Researcher: What surface does the binder cover? The target is a RelE/ParE family toxin from Bacteroidales, and the binder is a nanobody.

Target: MKRYEVIITENAQQDLRDLSNTIIFEYKSPITAIRYLRGIYDEFRWLQSNAESLKIQTSKSFAKFGFNTRRINYKKMAIIYCVVANIVYIKRVIPAGTINVIK

Starting nanobody: EVQLVESGGGLVQAGGSLRLSCAASGSIFDAFFVGWYRQAPGKQRVVVASILMGGIINYSNSVKGRFTISRDNAKNTVYLQMNSLKPEDTAVYYCWLYFLDDSAYWGQGTQVTVSS

The predicted pose of the binder on its target:
Amino acid sequence: MKRYEVIITENAQQDLRDLSNTIIFEYKSPITAIRYLRGIYDEFRWLQSNAESLKIQTSKSFAKFGFNTRRINYKKMAIIYCVVANIVYIKRVIPAGTINVIK
Amino acid sequence: EVQLVESGGGLVQAGGSLRLSCAASGSIFDAFFVGWYRQAPGKQRVVVASILMGGIINYSNSVKGRFTISRDNAKNTVYLQMNSLKPEDTAVYYCWLYFLDDSAYWGQGTQVTVSS
Repeated sequence: MKRYEVIITENAQQDLRDLSNTIIFEYKSPITAIRYLRGIYDEFRWLQSNAESLKIQTSKSFAKFGFNTRRINYKKMAIIYCVVANIVYIKRVIPAGTINVIK
Repeated sequence: EVQLVESGGGLVQAGGSLRLSCAASGSIFDAFFVGWYRQAPGKQRVVVASILMGGIINYSNSVKGRFTISRDNAKNTVYLQMNSLKPEDTAVYYCWLYFLDDSAYWGQGTQVTVSS
């Protein structure tokens, strides 16, 4: 079974900081907020074995994320990534409804 | 089960520094989230600094640039370095850890008092 190393890019790290700020500082229940973030990290772990099982996105709205990007959803969030050799690069973690409107 | 004990609080003049420690009774290697919270008199307990697994660190705007959170997995300890302290930083400071097995724990708190 092929294994991938998952690397979170600087843009994705910033996306996760922004999401964390929204969830951690705005929600009153720490456990509920952190379980949401944990779910996103569980998807990163799933990609360690499954990164190429999802199709490459061909929509023009994905061109801004680079070549050969793929998508996995978690709740309202889209995880946008690409695979180069045995490495998964997490490009963005953004609300799925914002894919067509962000630069 | 993990017990958390905060230490390092006390009375300090404005502009001073303190280093808080949160010592865990067990391994913190599997802590997905480590955070420092504070509760000022009459106010809600709020997060001031946090580390997510993978190294993502957040600070509240009120402490950004002055406080530094860190963790030492070998010593099973989380730290909060507090510099340039202000009277508005006066609060009971608590650590909170959330683990990959979905368990979570609060410490009992340590008092920080900043005099003008």

Modeller: It covers a helical face, where the target's hydrophobic Leu16, Ile24, Phe25, Ile31, Ile34, Leu37 and Tyr41 lie among the positively charged Arg17, Arg35 and Arg38. All three CDR loops and part of the framework meet it. The structures are predicted, and every binding outcome is computed from them rather than measured. Numbering runs sequentially along each chain, without an antibody scheme.

Researcher: Would I28L/F33Y/F99Y in the binder help or hurt the interaction?

Modeller: It is predicted to hurt badly, leaving no reliable docking. In the starting binder, Phe33 in CDR1 rests on target Ile24 and Ile34, Phe99 in CDR3 grazes target Arg38, and Ile28 makes no steady contact. The changes are chemically mild, and those contacts don't explain the result.

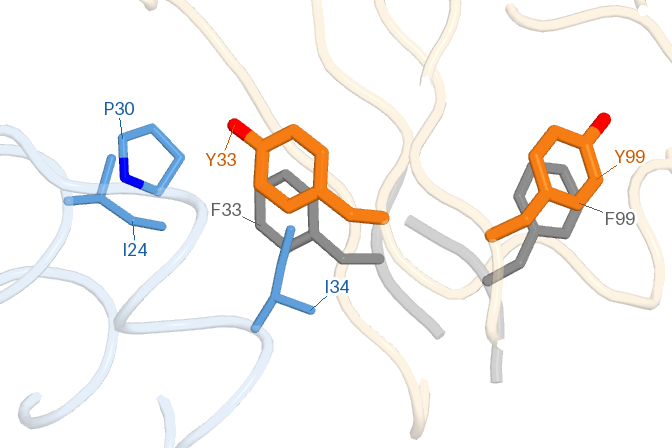
F33Y and F99Y are shown with target Ile24, Pro30 and Ile34, with old side chains gray, new ones orange and target residues blue. Throughout, dashed lines are the polar contacts of just the one model drawn; only those that persist from model to model count as bonds in the text.

Researcher: Where does F33L/F99I/L100I stand relative to the best design so far?

Modeller: Far behind, in the prediction. Binder Leu33 keeps target Ile34 but loses Ile24. In CDR3, Ile99 makes no steady contact, and Ile100 keeps its backbone hydrogen bond to target Arg38 but no longer nestles against it. Binder Asp102 switches its salt bridge from target Arg35 to Arg38. Thinner hydrophobic contact may be the cost.

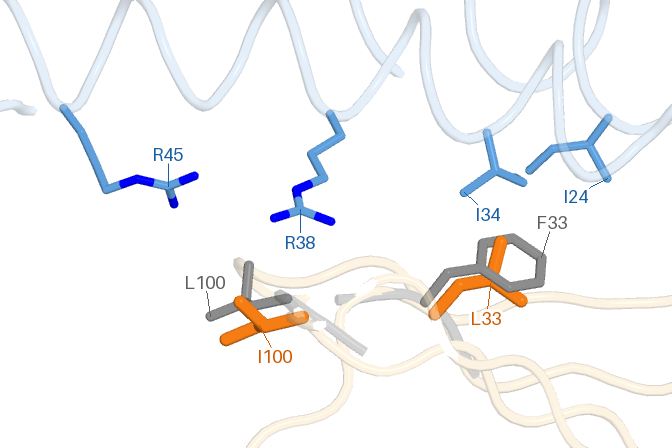
F33L and L100I are shown with target Ile24, Ile34, Arg38 and Arg45.

Researcher: Is it correct to say that F33L/L100Q/D102N outperforms the best design so far?

Modeller: No, it is predicted to do far worse, with no trustworthy placement. The binder gives up the ring at 33, the hydrophobic leucine against target Arg38, and the negative charge that pairs with target Arg35. Any of these could matter.

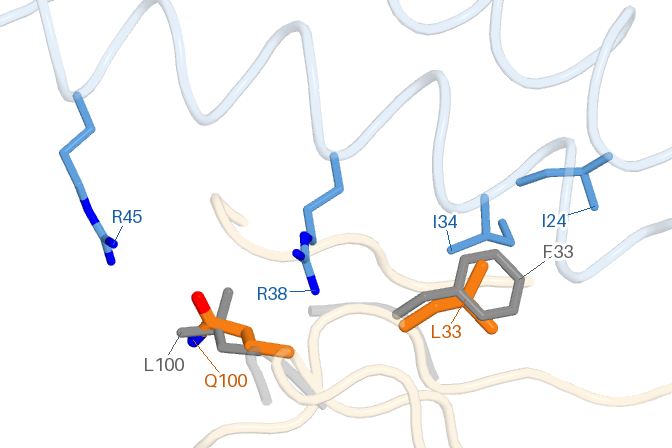
L100Q and F33L appear beside target Ile24, Ile34, Arg38 and Arg45.

Researcher: Does F32Y/I56L/Y59D help or hurt?

Modeller: It hurts greatly in the model. Binder Phe32 in CDR1 touches target Ile34, Leu37, Arg38 and Tyr41, whereas tyrosine loses Leu37 and Tyr41. In CDR2, Leu56 trades target Arg17 for Leu37, and position 59 stays marginal. Binder Asn58 gains a hydrogen bond to target Ser20, but Asp102 loses its salt bridge.

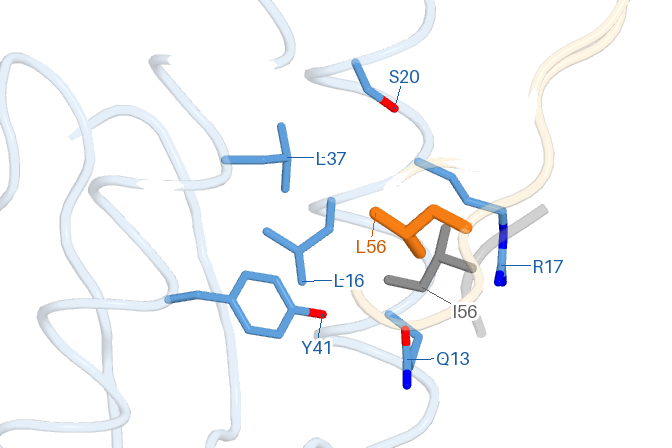
I56L is shown with target Gln13, Leu16, Arg17, Ser20, Leu37 and Tyr41.

Researcher: Where does F33I/Y59A/A104L stand?

Modeller: Far behind, with no dependable complex predicted. Binder Tyr59 and CDR3's Ala104 only brush the target, so losing the Phe33 ring against target Ile24 and Ile34 is a natural suspect, though it isn't tested alone.

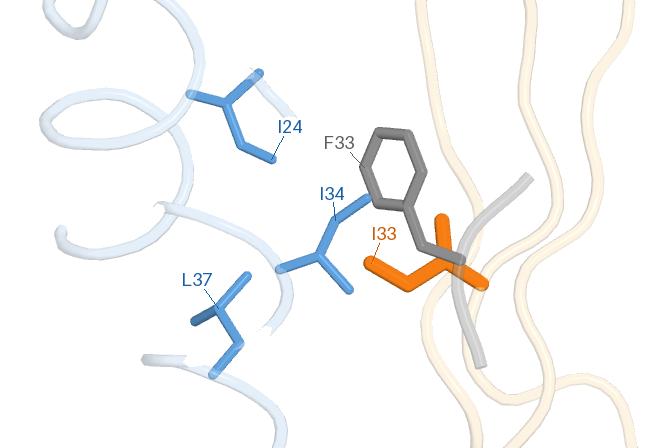
F33I appears with target Ile24, Ile34 and Leu37.

Researcher: Does F33L/I56D/L100I outperform the best design so far?

Modeller: No, it is predicted to fall far short and finds no convincing position. F33L and L100I have already appeared together in a poor variant. I56D adds a charge where binder Ile56 lies against target Leu16 and Arg17, and aspartate is ill suited to covering a leucine.

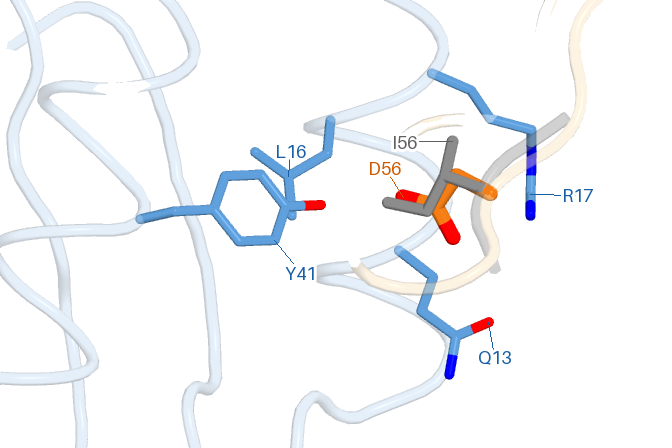
I56D is shown near target Gln13, Leu16, Arg17 and Tyr41, with the variant laid onto the earlier design's pose.

Researcher: Would L52F/N58P/Y98L help or hurt?

Modeller: It is expected to hurt severely, and the docking is uncertain. Binder Leu52 in CDR2 touches target Leu37, and Asn58 skims the helix around target Ser20. Binder Tyr98 in CDR3 spans target Ile31, Ile34, Arg35 and Arg38. Proline might distort CDR2, and leucine offers less surface than tyrosine, but the effects can't be separated.

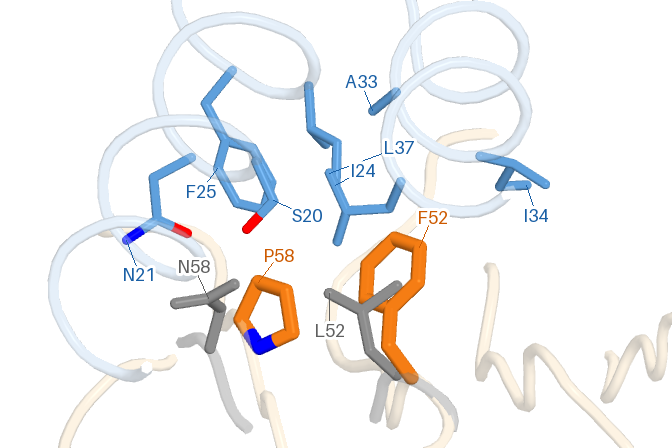
L52F and N58P are shown with target Ser20, Asn21, Ile24, Phe25, Ala33, Ile34 and Leu37.

Researcher: Where does F33Y/L52F/F99Y stand?

Modeller: Ahead in the prediction, so all three substitutions carry forward. Binder Phe52 keeps target Leu37 and adds Ser20, Ile24, Ala33 and Ile34, apparently filling space between the helices. Binder Tyr33 trades target Ile24 for Pro30, and Tyr99 remains peripheral. Binder Asn58 now hydrogen-bonds to target Ser20 and the Arg17 backbone. Each substitution also occurs in an earlier poor variant, so the combination matters.

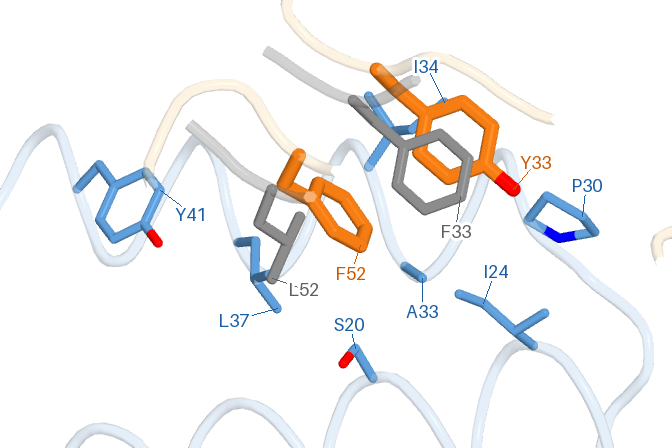
L52F and F33Y are shown with target Ser20, Ile24, Pro30, Ala33, Ile34, Leu37 and Tyr41.

Researcher: Does N58I outperform this new best design?

Modeller: No, it is predicted to underperform. Binder Ile58 still touches target Arg17, Ser20, Asn21 and Phe25, but its side chain cannot hydrogen-bond, and the bonds to Ser20 and the Arg17 backbone disappear. As the only substitution, it suggests that this spot prefers a polar partner.

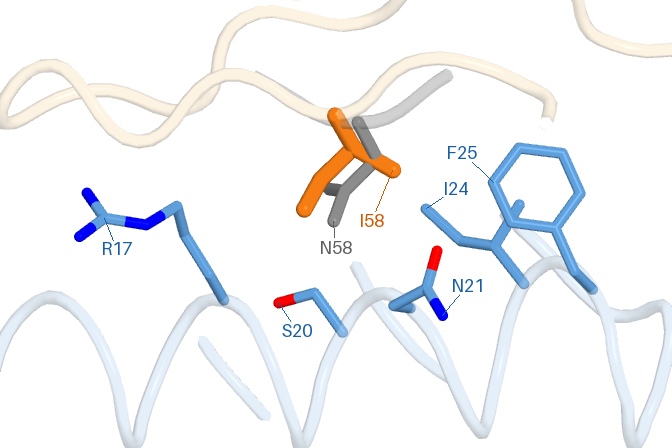
N58I appears with target Arg17, Ser20, Asn21, Ile24 and Phe25.

Researcher: Does I56D/Y59F/L100Q help or hurt?

Modeller: It hurts heavily in the prediction, with no credible docking. Binder position 59 is at the fringe, while 56 and 100 both exchange hydrophobic side chains for polar ones. Having target Arg17 nearby seems insufficient to make aspartate welcome at 56.

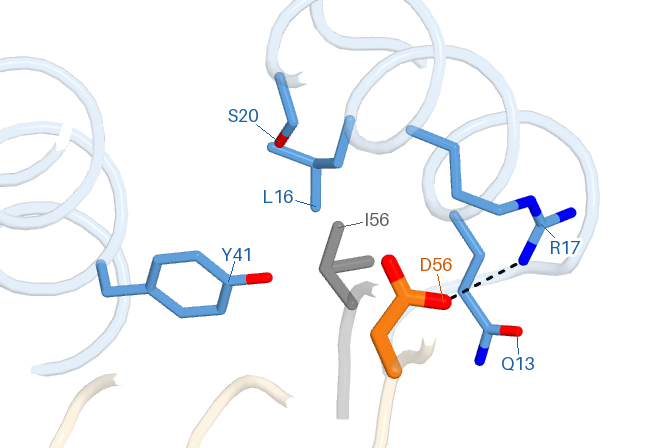
I56D is shown with target Gln13, Leu16, Arg17, Ser20 and Tyr41.

Researcher: Where does F32Y/G54A/L100T stand?

Modeller: It is modelled as behind the best design so far. Binder Ala54 in CDR2 gains contact with target Tyr41, and Thr100 keeps the backbone bond to target Arg38. Binder Tyr32 hydrogen-bonds to the Arg38 backbone but again loses target Leu37 and Tyr41, which may outweigh those gains.

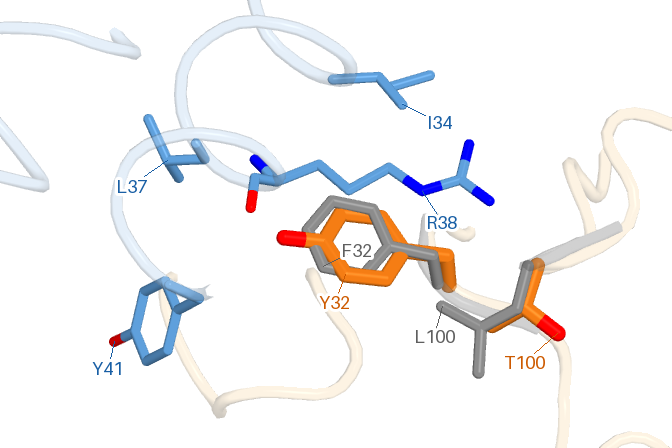
F32Y and L100T appear with target Ile34, Leu37, Arg38 and Tyr41.

Researcher: Is it correct that F32L/S50T/Y98R outperforms the best design so far?

Modeller: No, its predicted binding is much weaker. The smaller binder Leu32 misses target Leu37 and Tyr41. Binder Arg98 loses target Ile31 and brings a positive charge close to target Arg35, probably causing repulsion. Thr50 in CDR2 just skims target Ile24, as serine does.

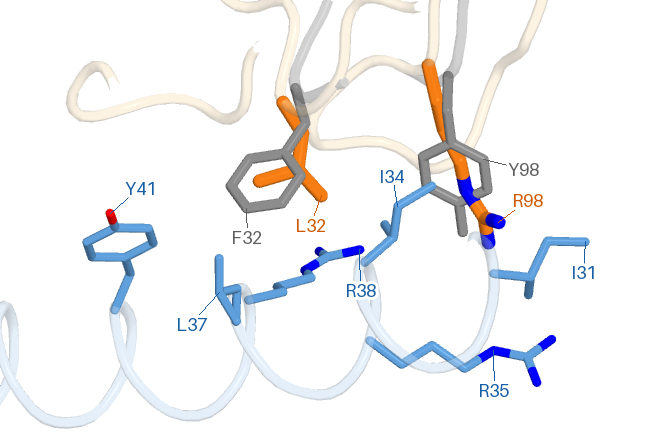
F32L and Y98R are shown with target Ile31, Ile34, Arg35, Leu37, Arg38 and Tyr41.

Researcher: Would I56E/L100Q/D102E help or hurt?

Modeller: The prediction is that it hurts greatly, with no reliable placement. Binder Asp102 pairs with target Arg38 in the best design so far, and glutamate preserves that charge with a longer reach. The variant also repeats the pairing of an acid at 56, beside target Leu16, with glutamine at 100.

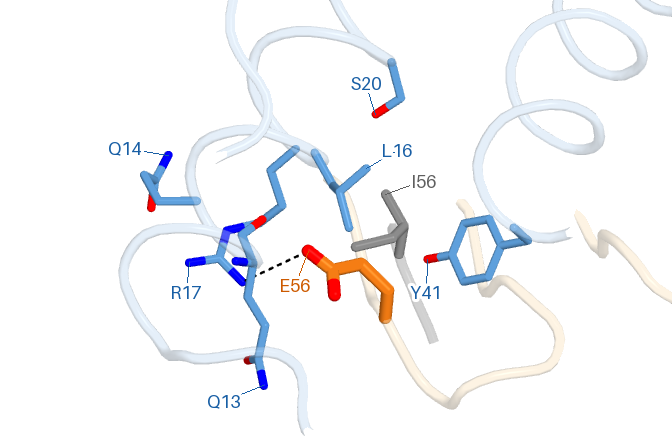
I56E appears with target Gln13, Gln14, Leu16, Arg17, Ser20 and Tyr41.

Researcher: Where does F32W/Y33W/L100Y stand?

Modeller: About level in the prediction, so it isn't carried forward. Binder Trp32 keeps phenylalanine's contacts and hydrogen-bonds to the target Ile34 backbone. Binder Tyr100 adds hydrogen bonds to target Asp42 and Arg45. However, binder Trp33 loses target Pro30, and Asn58 trades its bond to the target Arg17 backbone for one to Asn21. Gains and losses may cancel.

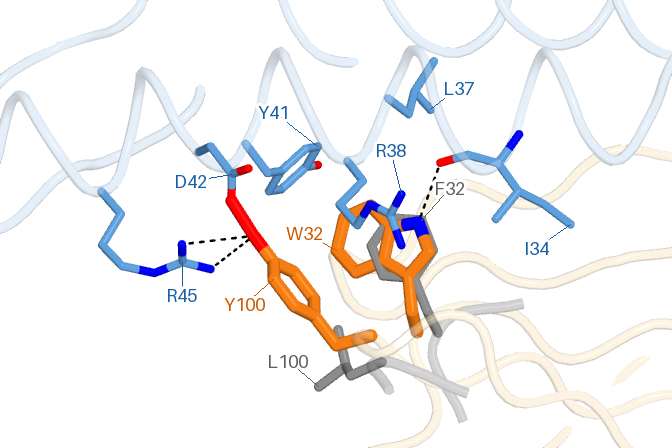
F32W and L100Y are shown with target Ile34, Leu37, Arg38, Tyr41, Asp42 and Arg45.

Researcher: Does F32Y/Y59I/L100I outperform the best design so far?

Modeller: No, it is expected to bind less well. Binder Ile59 stays marginal, and Ile100 keeps the backbone bond to target Arg38. Tyr32 once more loses target Leu37 and Tyr41. That loss recurs in every F32Y variant, suggesting that the hydroxyl shifts the ring, though other substitutions always accompany it.

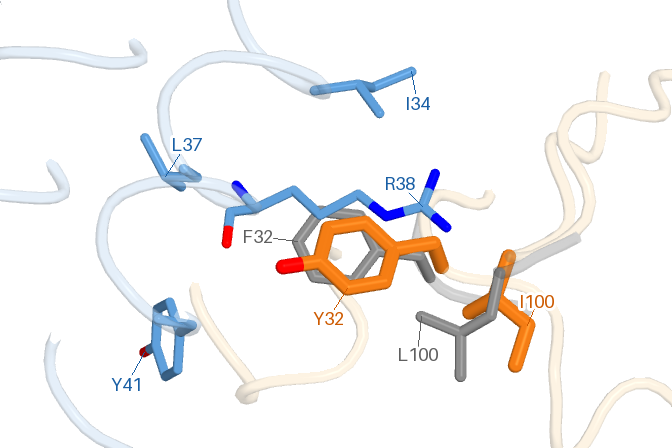
F32Y and L100I appear with target Ile34, Leu37, Arg38 and Tyr41.

Researcher: Would I28L/A31V/G55I help or hurt?

Modeller: It is predicted to help, and all three carry forward. Binder Gly55 in CDR2 has no steady contact, but isoleucine reaches target Ile8, on a strand, and Gln13. Binder Met53 also settles against target Leu37 and Tyr41, and Leu100 against Tyr41. Leu28 and Val31 in CDR1 stay off the target. The wider hydrophobic footprint is a plausible explanation, although no variant isolates G55I.

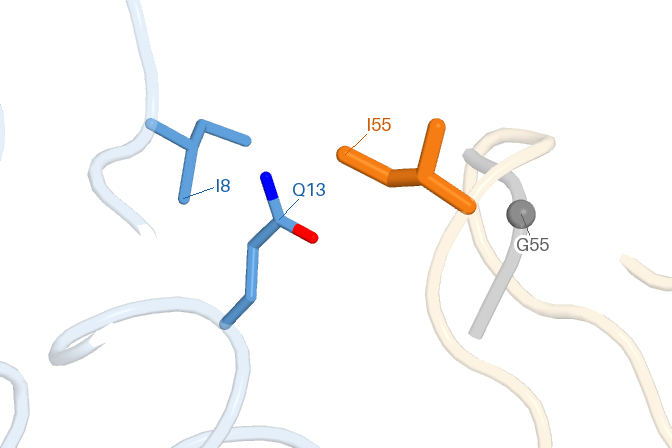
G55I is shown with target Ile8 and Gln13.

Researcher: Where does W96T stand relative to that design?

Modeller: Ahead in the model, so it is kept. Binder Trp96 in CDR3 touches target Ile34, whereas threonine makes no steady contact. Elsewhere, the binder's framework Tyr37 gains target Pro30, and its Met53 gains target Phe44. Removing the bulky ring may let the surfaces settle together better.

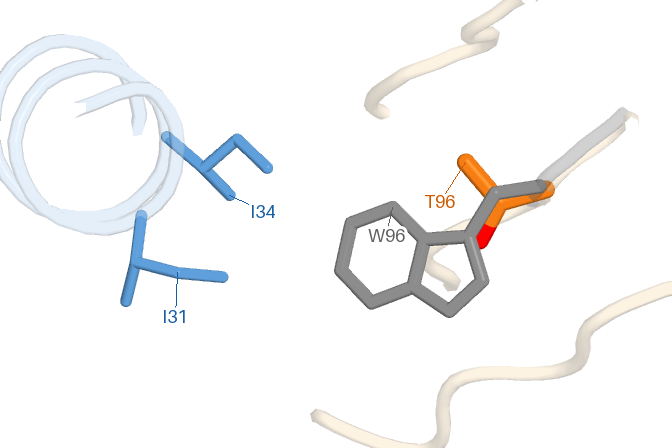
W96T appears with target Ile31 and Ile34.

Researcher: Does F52L/M53L/L100E outperform the best design so far?

Modeller: No, it is predicted to be far worse, with no dependable docking. It removes the binder's Phe52 ring from between the helices and branches the flexible Met53, which reaches target Leu16, Leu37, Tyr41 and Phe44. It also puts a charge where binder Leu100 lies against target Arg38 and Tyr41. The blame can't be divided.

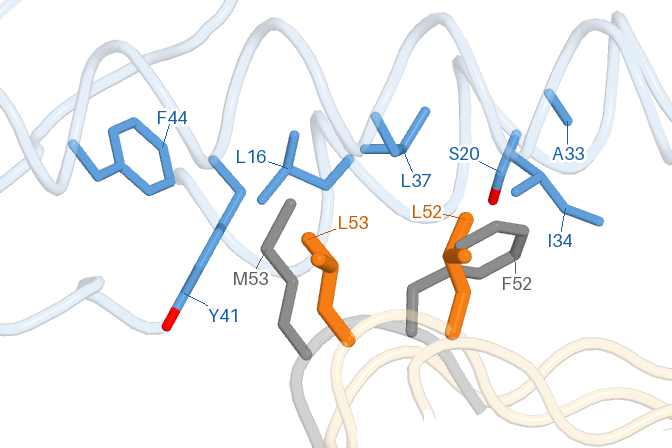
F52L and M53L are shown with target Leu16, Ser20, Ala33, Ile34, Leu37, Tyr41 and Phe44.

Researcher: Which design is best overall?

Modeller: The one carrying I28L/A31V/F33Y/L52F/G55I/W96T/F99Y. It is predicted to bind far better than the start, with a confidently modelled interface.

Its sequence is: EVQLVESGGGLVQAGGSLRLSCAASGSLFDVFYVGWYRQAPGKQRVVVASIFMGIIINYSNSVKGRFTISRDNAKNTVYLQMNSLKPEDTAVYYCTLYYLDDSAYWGQGTQVTVSS

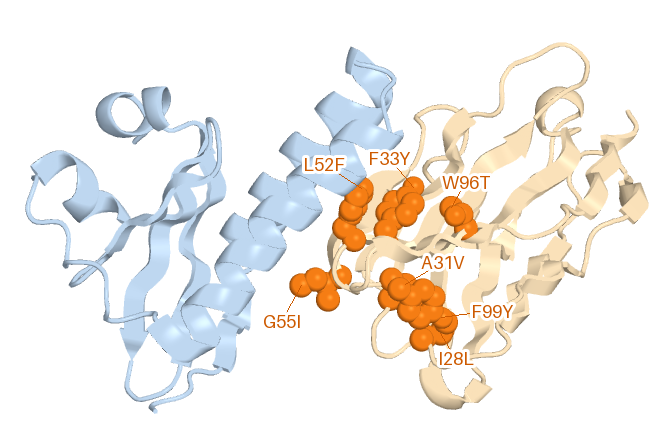
The whole final complex is shown with the target pale blue, the binder pale orange and side chains that differ from the start as orange spheres.

Researcher: What does this target want from a binder?

Modeller: The predictions favor broad hydrophobic coverage around target Ile34, Leu37 and Tyr41, supplied by binder Phe32, Tyr33, Phe52, Met53, Tyr98 and Leu100. Binder Ile55 and Ile56 extend it to target Ile8 and Leu16, while framework residues cover target Phe25 and Pro30. The favored polar anchors are binder Asn58, bonding to target Ser20 and the Arg17 backbone, and the backbone at 100 and acid at 102, both engaging target Arg38. At binder position 96, small threonine is preferred to tryptophan.

The predictions disfavor isoleucine at binder position 58. With less certainty, because these substitutions come in groups, they also argue against tyrosine or leucine at 32, non-aromatic side chains at 33, acids at 56, glutamine or glutamate at 100, and a positive charge at 98 beside target Arg35.